# Fitting a nanobody to Aspergillus IF5A

How does a binder grip a surface where greasy side chains lie among long charged ones and exposed backbone? The first call for nonpolar partners, while the others are costly to bury without hydrogen bonds or opposite charges. This is the problem posed by a site on the translation elongation factor IF5A C-terminal domain-containing protein from Aspergillus.

Target sequence: MSDNEQHSHQSEASKLRERGHMVIDGRPCAILKKSTLDYQLYFVARDLFTGKELEATLDQDASVEVPQVTRMEFPLSYIDNGFLHLIEPGGTEKDNVRLPDNEIGRQITEFNEAGTDVTVTVIAAMGEEAAISVKEAC

Starting nanobody: EVQLVESGGGLVQAGGSLRLSCVASGIYIFMGFRAWYRQPPGNERDWVATIPFDEEIEADSVKGRFTVSRDNAKNTLYLQMNSLEPEDTATYYCWDVFNQIWGQGTLVTVSS

Predicted structure:
């Protein structure tokens, strides 16, 4: 499946924390709010990749999947055919991350057209990846 | 270094309005995963609102009174707070979900 890591692990719902992560309906999510309602836990969360709001109501001792979420920075080499061509540690090209159709993608494009060297941050979870930030390289 | 900086807090009378700002510096961050939290005196931080891709999501206690918006060119998130009540008194924080960083907070005091 993934090239190197566990994609997720199980935890007890009561141990999840706001600003942590959880899987809801097969989607890796960031937890925005955790509250108690009638002896159950109520979570408001957001899909890390689609931005969709998801909710879950779980018993305190329910088993819940928690995604492995990673954040890595890569220098940008170039953009081609809607994909970022990033430089992995060791110099290998990473070409499987799409140029986002949002404000970050617009900023990456502006830097690239200007010839400005940039570093792109990629979030990855459960086999999906997305560029989430960009900054000028030193 | 990545920073979130909140501003716009202050003292306001009940029924009044304030507009808070959260600006990111040193990096361009996707704002769809930035959220407002608040910490009332003597209490824990609690979620207030997050701007969704299409639709604002807000806590029930502020529903209809607070509006989140953004200015992508300035990398700034806003919280427009209307019809303020004394129970809205708190330090308001901006949080970036992806980078898991907080701003320093801006104090809002609502007097009766």
């Amino acid at each position: 499946m993934s090239d190197n890591e566990q994609h997720s692990h199980q935890s007890e719902a009561s141990k999840l924390r706001e600003r942590g992560h959880m899987v809801i309906d097969g989607r890796p999510c960031a937890i925005l709010k955790k509250s108690t309602l009638d002896y159950q836990l109520y979570f408001v969360a957001r899909d890390l990749f689609t931005g969709k709001e998801l909710e879950a109501t779980l018993d305190q001792d329910a088993s819940v999947e928690v995604p492995q979420v990673t954040r890595m920075e890569f220098p940008l080499s170039y953009i081609d055919n809607g994909f970022l061509h990033l430089i992995e540690p060791g110099g290998t090209e990473k070409d499987n991350v799409r140029l986002p159709d949002n404000e970050i993608g617009r900023q990456i494009t502006e830097f690239n057209e200007a010839g400005t060297d940039v570093t792109v941050t990629v979030i990855a979870a459960m086999g999906e990846e997305a560029a989430i930030s960009v900054k000028e390289a030193c | 270094e990545v920073q979130l900086v909140e501003s716009g807090g202050g003292l306001v009378q009940a029924g009044g309005s304030l507009r808070l700002s959260c600006v990111a510096s040193g990096i361009y961050i996707f704002m769809g995963f930035r959220a407002w939290y608040r910490q009332p005196p003597g209490n824990e931080r609690d979620w207030v609102a997050t701007i969704p891709f299409d639709e604002e999501i807000e806590a029930d206690s502020v529903k209809g009174r607070f509006t989140v918006s953004r200015d992508n060119a300035k990398n700034t998130l806003y919280l427009q707070m209307n019809s303020l009540e004394p129970e809205d008194t708190a330090t308001y924080y901006c949080w970036d979900v992806f980078n898991q960083i907080w701003g320093q907070g801006t104090l809002v005091t609502v007097s009766s």

All structures and binding outcomes here are computed predictions, untested by experiment. Numbering runs sequentially along each chain, not by an antibody scheme, and every substitution is in the binder.

In the starting model, the binder's CDR1 loop lies along target residues I132 to K135 and the helix bearing E103 and Q107. CDR2 meets target R46, CDR3 reaches target L48 and R71, and the framework touches target R19, L32 and K33.

## Round 1: P52W

Problem: Is the P52W variant a weaker or stronger partner for the target?

Solution: Weaker, the prediction suggests. P52 in CDR2 only grazes target R46, yet with tryptophan there the binder cannot be placed reliably. The large ring may not fit, or the loop may need proline's rigidity. The starting design stays.

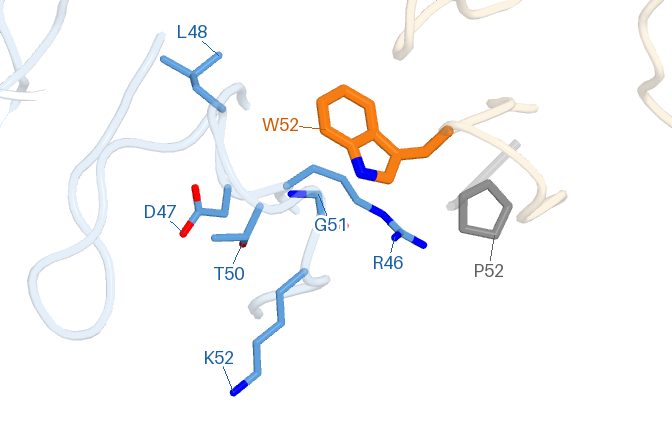
P52W near target R46, L48 and G51, with the old side chain gray, the new one orange and target residues blue. Only one of the repeated predictions is pictured each time, with dashes for its possible hydrogen bonds; the text goes by what most predictions agree on, which may be fewer bonds.

## Round 2: G26S

Problem: Does G26S bring about stronger binding than that of the best design so far?

Solution: No; predicted binding is about level. G26 in CDR1 brushes target K135, whereas serine finds no lasting contact. The hydrogen bond from the binder's M31 backbone to target E103 also goes, at no evident cost. Glycine is kept.

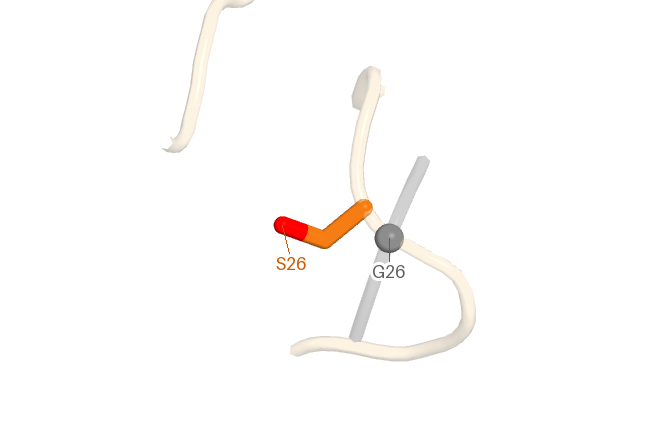
G26S, with no target residue close enough to be drawn.

## Round 3: I27F

Problem: What happens to binding if we go with I27F?

Solution: Nothing much, by prediction. I27 in CDR1 rests against target S133 and K135, while phenylalanine only skims those two and V134. The larger side chain buys no extra packing, and isoleucine stays.

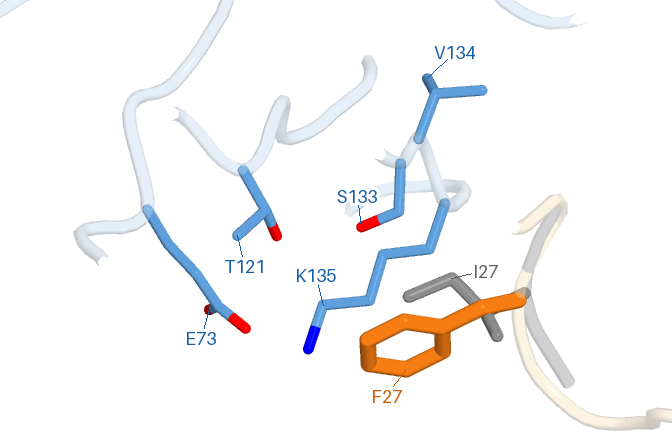
I27F beside target S133, V134 and K135.

## Round 4: W95S

Problem: Will the target be bound less tightly after W95S?

Solution: Yes, far less tightly in the model. W95 in CDR3 lies against target R19, and the serine variant has no dependable binding arrangement. A broad aromatic ring suits arginine's long, flat-tipped side chain, and serine probably leaves a gap. Tryptophan is retained.

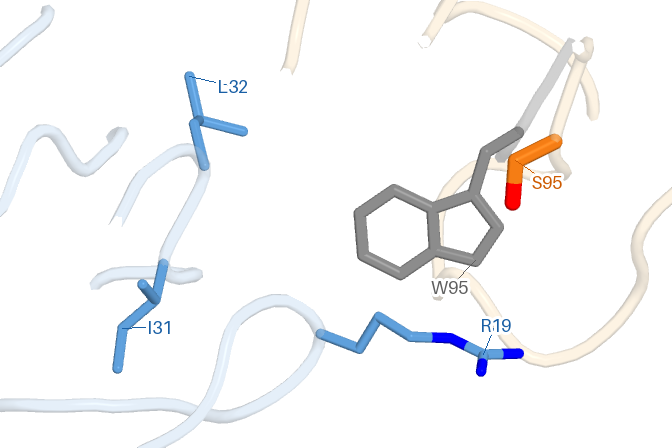
W95S with target R19, I31 and L32.

## Round 5: Y28L, F30Y and T50F

Problem: After Y28L, F30Y and T50F, how well does this binder bind?

Solution: Far less well than before, it is predicted. In CDR1, Y28 contacts target Q107 and F111, F30 contacts target N102 and E103, and both form backbone hydrogen bonds to the nearby target strand. The binder's T50, in CDR2, sits against target L32 and R46. The variant yields no trustworthy complex, so no single substitution can be blamed. All are dropped.

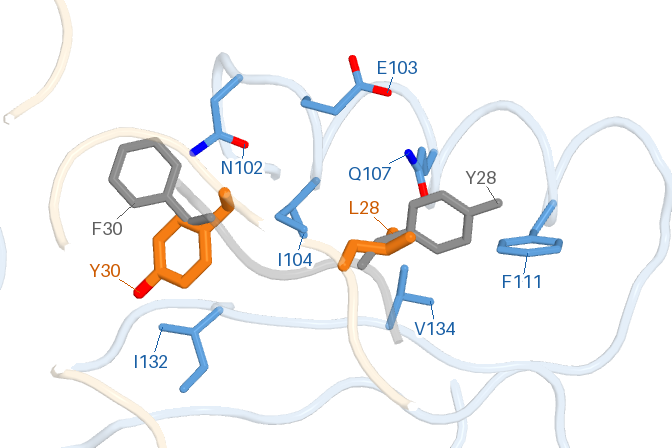
F30Y and Y28L near target N102, E103, Q107 and F111.

## Round 6: V97I

Problem: Is the V97I variant a weaker or stronger partner for the target?

Solution: Stronger, it appears from the model. V97 in CDR3 hardly reaches target A30, L32 and R71, but isoleucine settles against L32. One extra carbon probably closes a small nonpolar gap while preserving valine's branched shape. V97I is carried forward.

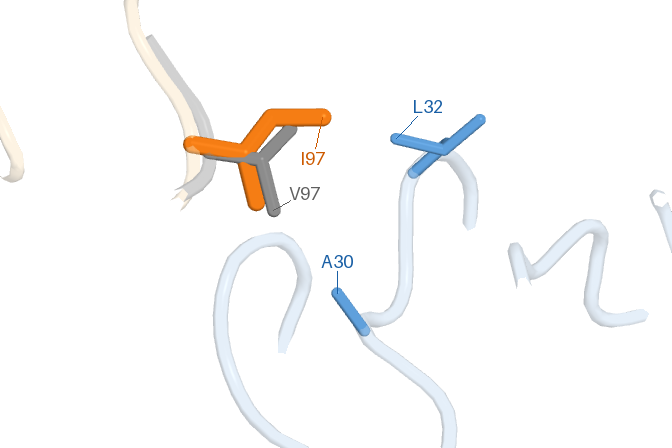
V97I beside target A30 and L32.

## Round 7: F98Q

Problem: Does F98Q bring about stronger binding than that of the best design so far?

Solution: Yes, much stronger binding is predicted. F98 in CDR3 sits among target L48, I123 and I132, with a backbone hydrogen bond to target R71. Glutamine keeps that bond and the I132 contact, and adds a hydrogen bond to the backbone of target L48. This greasy-looking spot thus offers a polar partner that a phenyl ring cannot use, which may explain the gain.

Elsewhere, binder F33, Y37 and N99 gain contacts with target F49, R19 and I132 respectively, while binder F30 loses its backbone bond to target I132. F98Q joins V97I.

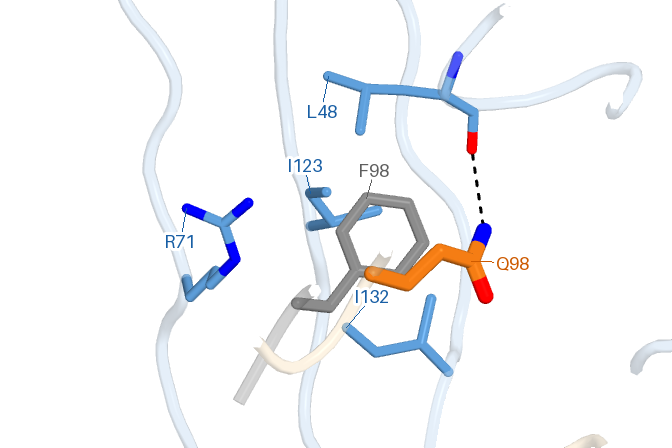
F98Q among target L48, R71, I123 and I132.

## Round 8: Q100D

Problem: What happens to binding if we go with Q100D?

Solution: It is expected to stay roughly unchanged. Q100 in CDR3 leans on target R71 and hydrogen-bonds to the backbone of target R19. Aspartate keeps only the R71 contact and, despite its charge, shows no salt bridge. Binder I97 gains a backbone bond to target R71 while binder Y37 loses its packing against target R19, so the changes may cancel. Glutamine stays.

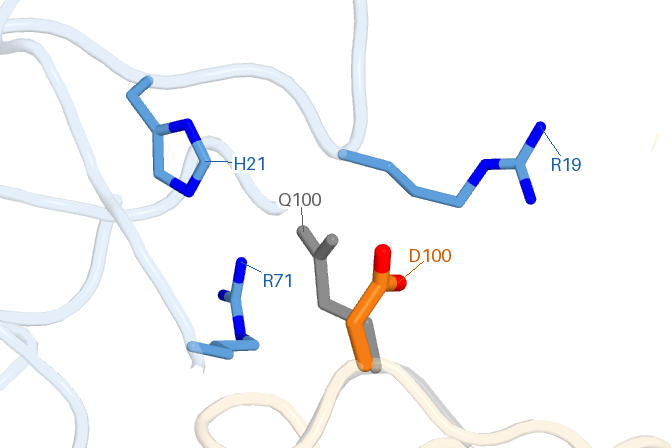
Q100D near target R19, H21 and R71.

## Round 9: Y28L, I29V and F33L

Problem: Will the target be bound less tightly after Y28L, I29V and F33L?

Solution: Yes, predicted binding falls sharply. At binder position 28, leucine loses tyrosine's packing against target Q107, F111 and V134, along with the backbone bond to V134. Binder L33 keeps target L48 and G51 but loses F49. Binder V29 lies more snugly against the target helix than I29 does, but CDR1 also loses contacts at I27, F30 and M31. The loop seems to shift, with no one substitution isolated as the cause. None is kept.

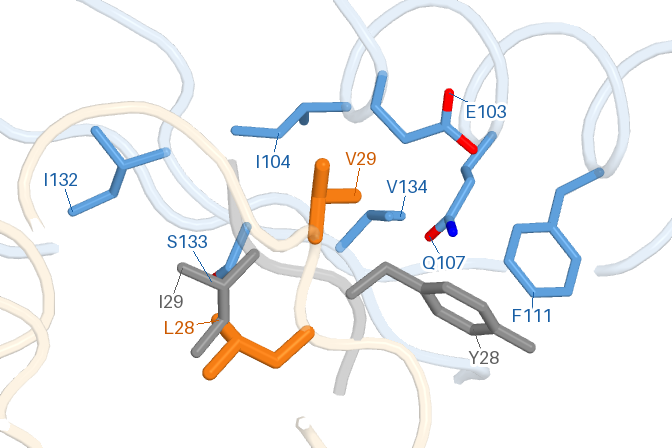
Y28L and I29V near target I104, Q107, F111 and V134.

## Round 10: G32K

Problem: After G32K, how well does this binder bind?

Solution: Probably much less well, going by the prediction. G32 in CDR1 has only a glancing contact with target R46, and the lysine variant has no reliable placement. The loop may need glycine's backbone freedom, or a positive charge may be unwelcome near arginine. Glycine remains.

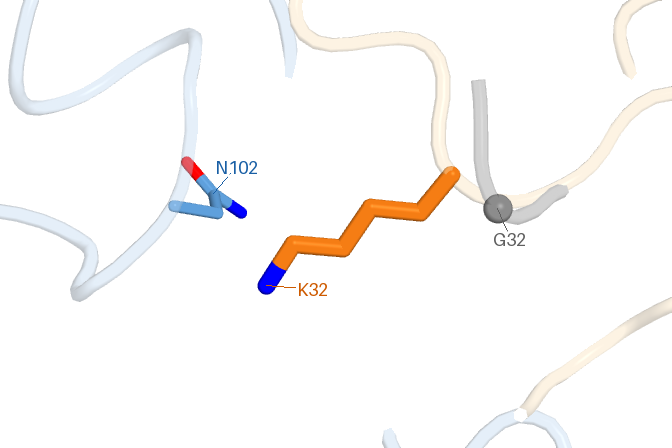
G32K laid onto the earlier design's pose, near target N102.

## Round 11: I57N, I97E and N99D

Problem: Is the variant with I57N, I97E and N99D a weaker or stronger partner?

Solution: Far weaker, as computed. I57 in CDR2 touches target E53. In CDR3, I97 rests on target L32 and R46, and N99 contacts target I132 and hydrogen-bonds to target S133. No credible complex emerges after the substitutions. Burying a charge against leucine is one plausible cost, but the effects cannot be separated. The set is discarded.

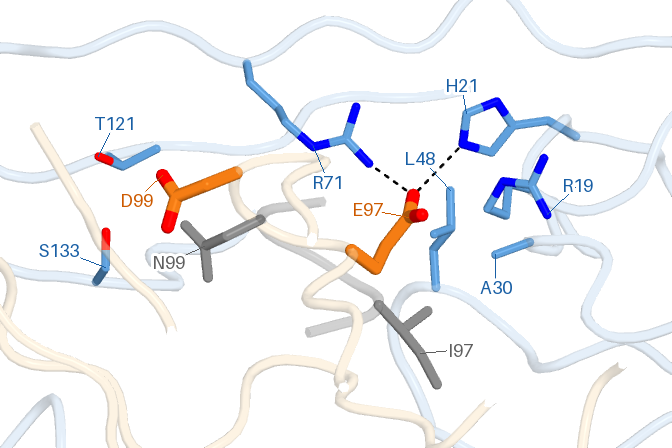
I97E and N99D near target R19, A30, R71 and S133.

## Round 12: Y28F

Problem: Does Y28F bring about stronger binding than that of the best design so far?

Solution: No; modelled binding roughly matches it. Phenylalanine reproduces tyrosine's contacts with target Q107, F111 and V134, including the backbone bond to V134. The hydroxyl therefore seems to add little. Y28F is not adopted.

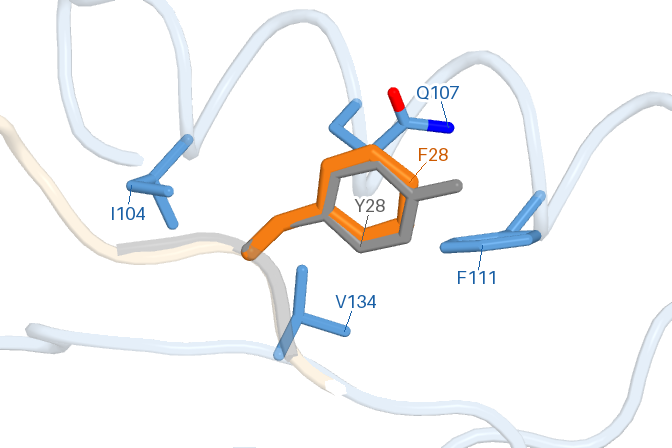
Y28F with target I104, Q107, F111 and V134.

## Round 13: I27L

Problem: What happens to binding if we go with I27L?

Solution: Very little, according to the prediction. Leucine covers target S133 and K135 as isoleucine does, consistent with their similar size. Binder I29 gains contact with target S133, and binder Q100 loses its bond to the backbone of target R19. Isoleucine stays.

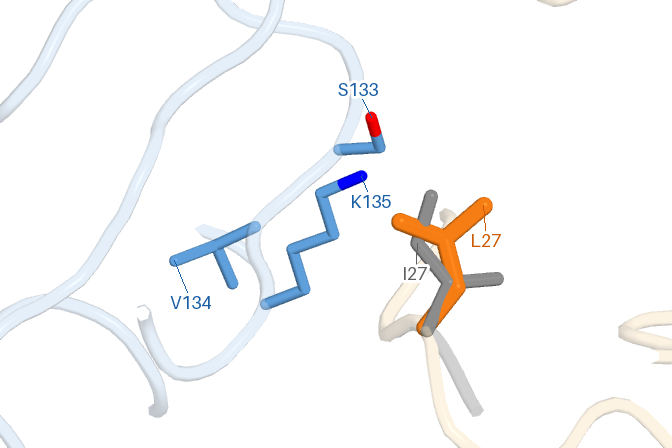
I27L alongside target S133, V134 and K135.

## Round 14: Y28I, I29V and E55D

Problem: Will the target be bound less tightly after Y28I, I29V and E55D?

Solution: No, more tightly, the model suggests. Binder I28 gives up target F111 but keeps Q107, V134 and the backbone bond to V134, so an aromatic ring is apparently unnecessary. Position 29 still touches the target only lightly, and position 55 in CDR2 loses its faint contact with target R46.

Binder F30 gains packing against target I104, while binder I27 loses target K135 and binder M31 loses its bond to target E103. These contacts do not clearly explain the gain, and no substitution earns the credit alone. All three are carried forward.

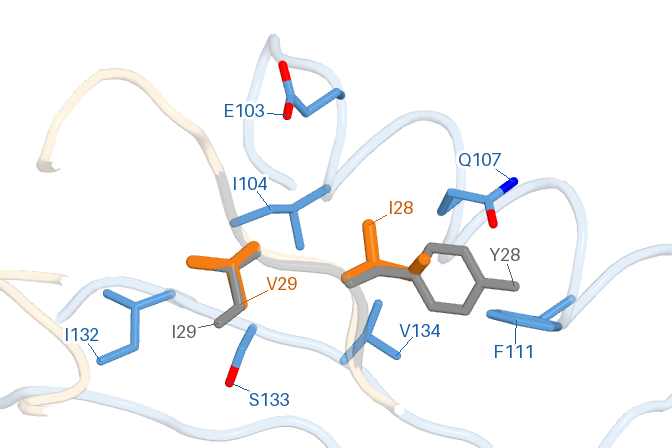
Y28I and I29V near target I104, Q107, I132 and V134.

## Round 15: T50K

Problem: After T50K, how well does this binder bind?

Solution: It is expected to bind far less well. The binder's T50 is tucked against target L32 and R46, and with lysine no convincing complex forms. A long, positive side chain probably crowds this spot and may repel the arginine. Threonine is retained.

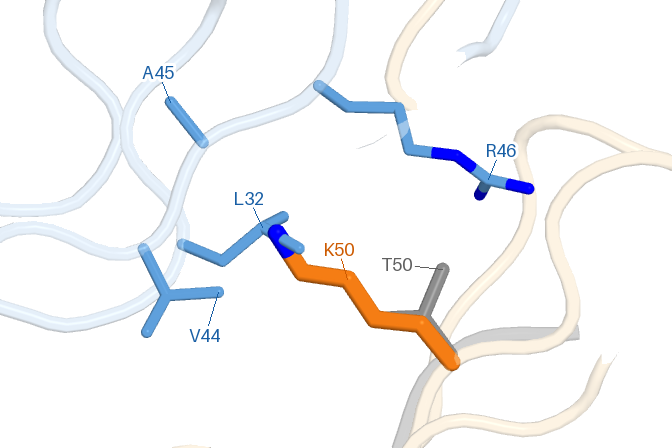
T50K laid onto the earlier design's pose, near target L32, V44 and R46.

## Round 16: G26Y

Problem: Is the G26Y variant a weaker or stronger partner for the target?

Solution: Much weaker, by prediction. Where glycine only brushes target K135, tyrosine presses against target S133. Binder I27 moves from that serine to target I104 and V134, and binder I28 loses both target Q107 and its backbone bond to target V134. Since serine is tolerated at position 26, tyrosine's bulk probably pushes CDR1 out of alignment. Glycine stays.

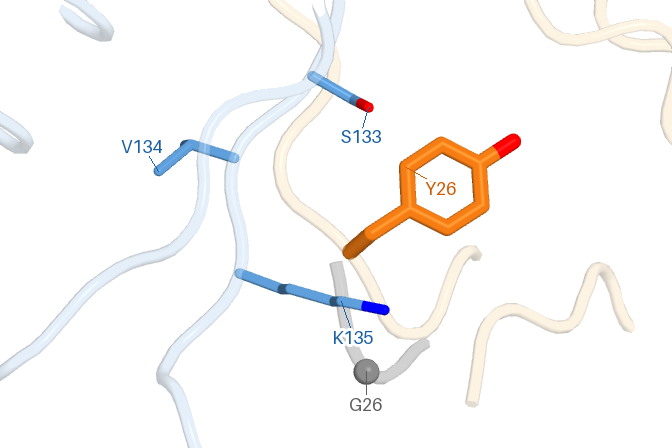
G26Y beside target S133, V134 and K135.

## Round 17: P52K

Problem: Does P52K bring about stronger binding than that of the best design so far?

Solution: No, computed binding weakens greatly. Proline's slight contact with target R46 gives way to a binder with no reliable position. Charge repulsion may contribute, but neutral tryptophan also fares worse, which points to proline's compactness or its hold on loop shape. Proline is kept.

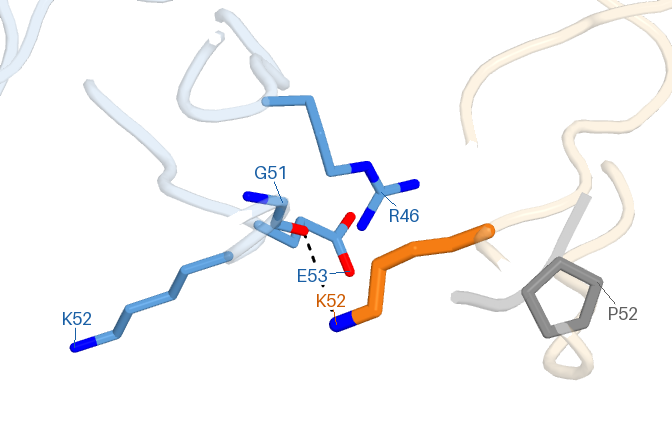
P52K near target R46, G51, K52 and E53.

## The resulting design

The best design overall carries Y28I, I29V, E55D, V97I and F98Q. Its interface is modelled with confidence, and it is predicted to bind far better than the starting nanobody.

Final sequence: EVQLVESGGGLVQAGGSLRLSCVASGIIVFMGFRAWYRQPPGNERDWVATIPFDDEIEADSVKGRFTVSRDNAKNTLYLQMNSLEPEDTATYYCWDIQNQIWGQGTLVTVSS

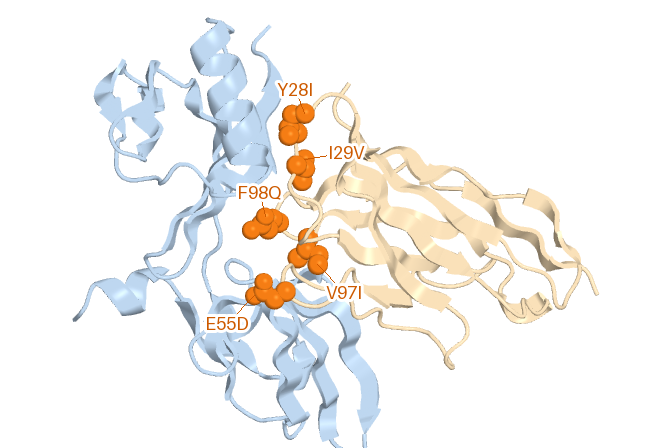
The final complex, with the target pale blue, the binder pale orange and side chains that differ from the start as orange spheres.

## What this target wants from a binder

In CDR3, the predictions favor tryptophan at 95 against target R19, isoleucine at 97 to reach target L32, and glutamine at 98 to hydrogen-bond with the backbone of target L48. Single substitutions support each choice.

In CDR1, they favor a residue at 28 that rests on target Q107 and preserves the backbone bond to target V134. Tyrosine, phenylalanine and isoleucine all do so; leucine appears only in combinations that fare badly. Position 27 accepts several nonpolar side chains.

The modelled interface also rests on binder aromatics: F30 against target N102 and I104, F33 and F53 against the target loop from L48 to G51, and framework Y37, W47 and W102 around target R19, L32 and K33. Binder D46 adds a salt bridge to target K33.

The predictions favor keeping the binder's G26, G32, T50 and P52 compact. They argue against large rings at 26 or 52, and against lysine at 32, 50 or 52, all near target R46. A residue that hardly touches the target does not necessarily have room to grow.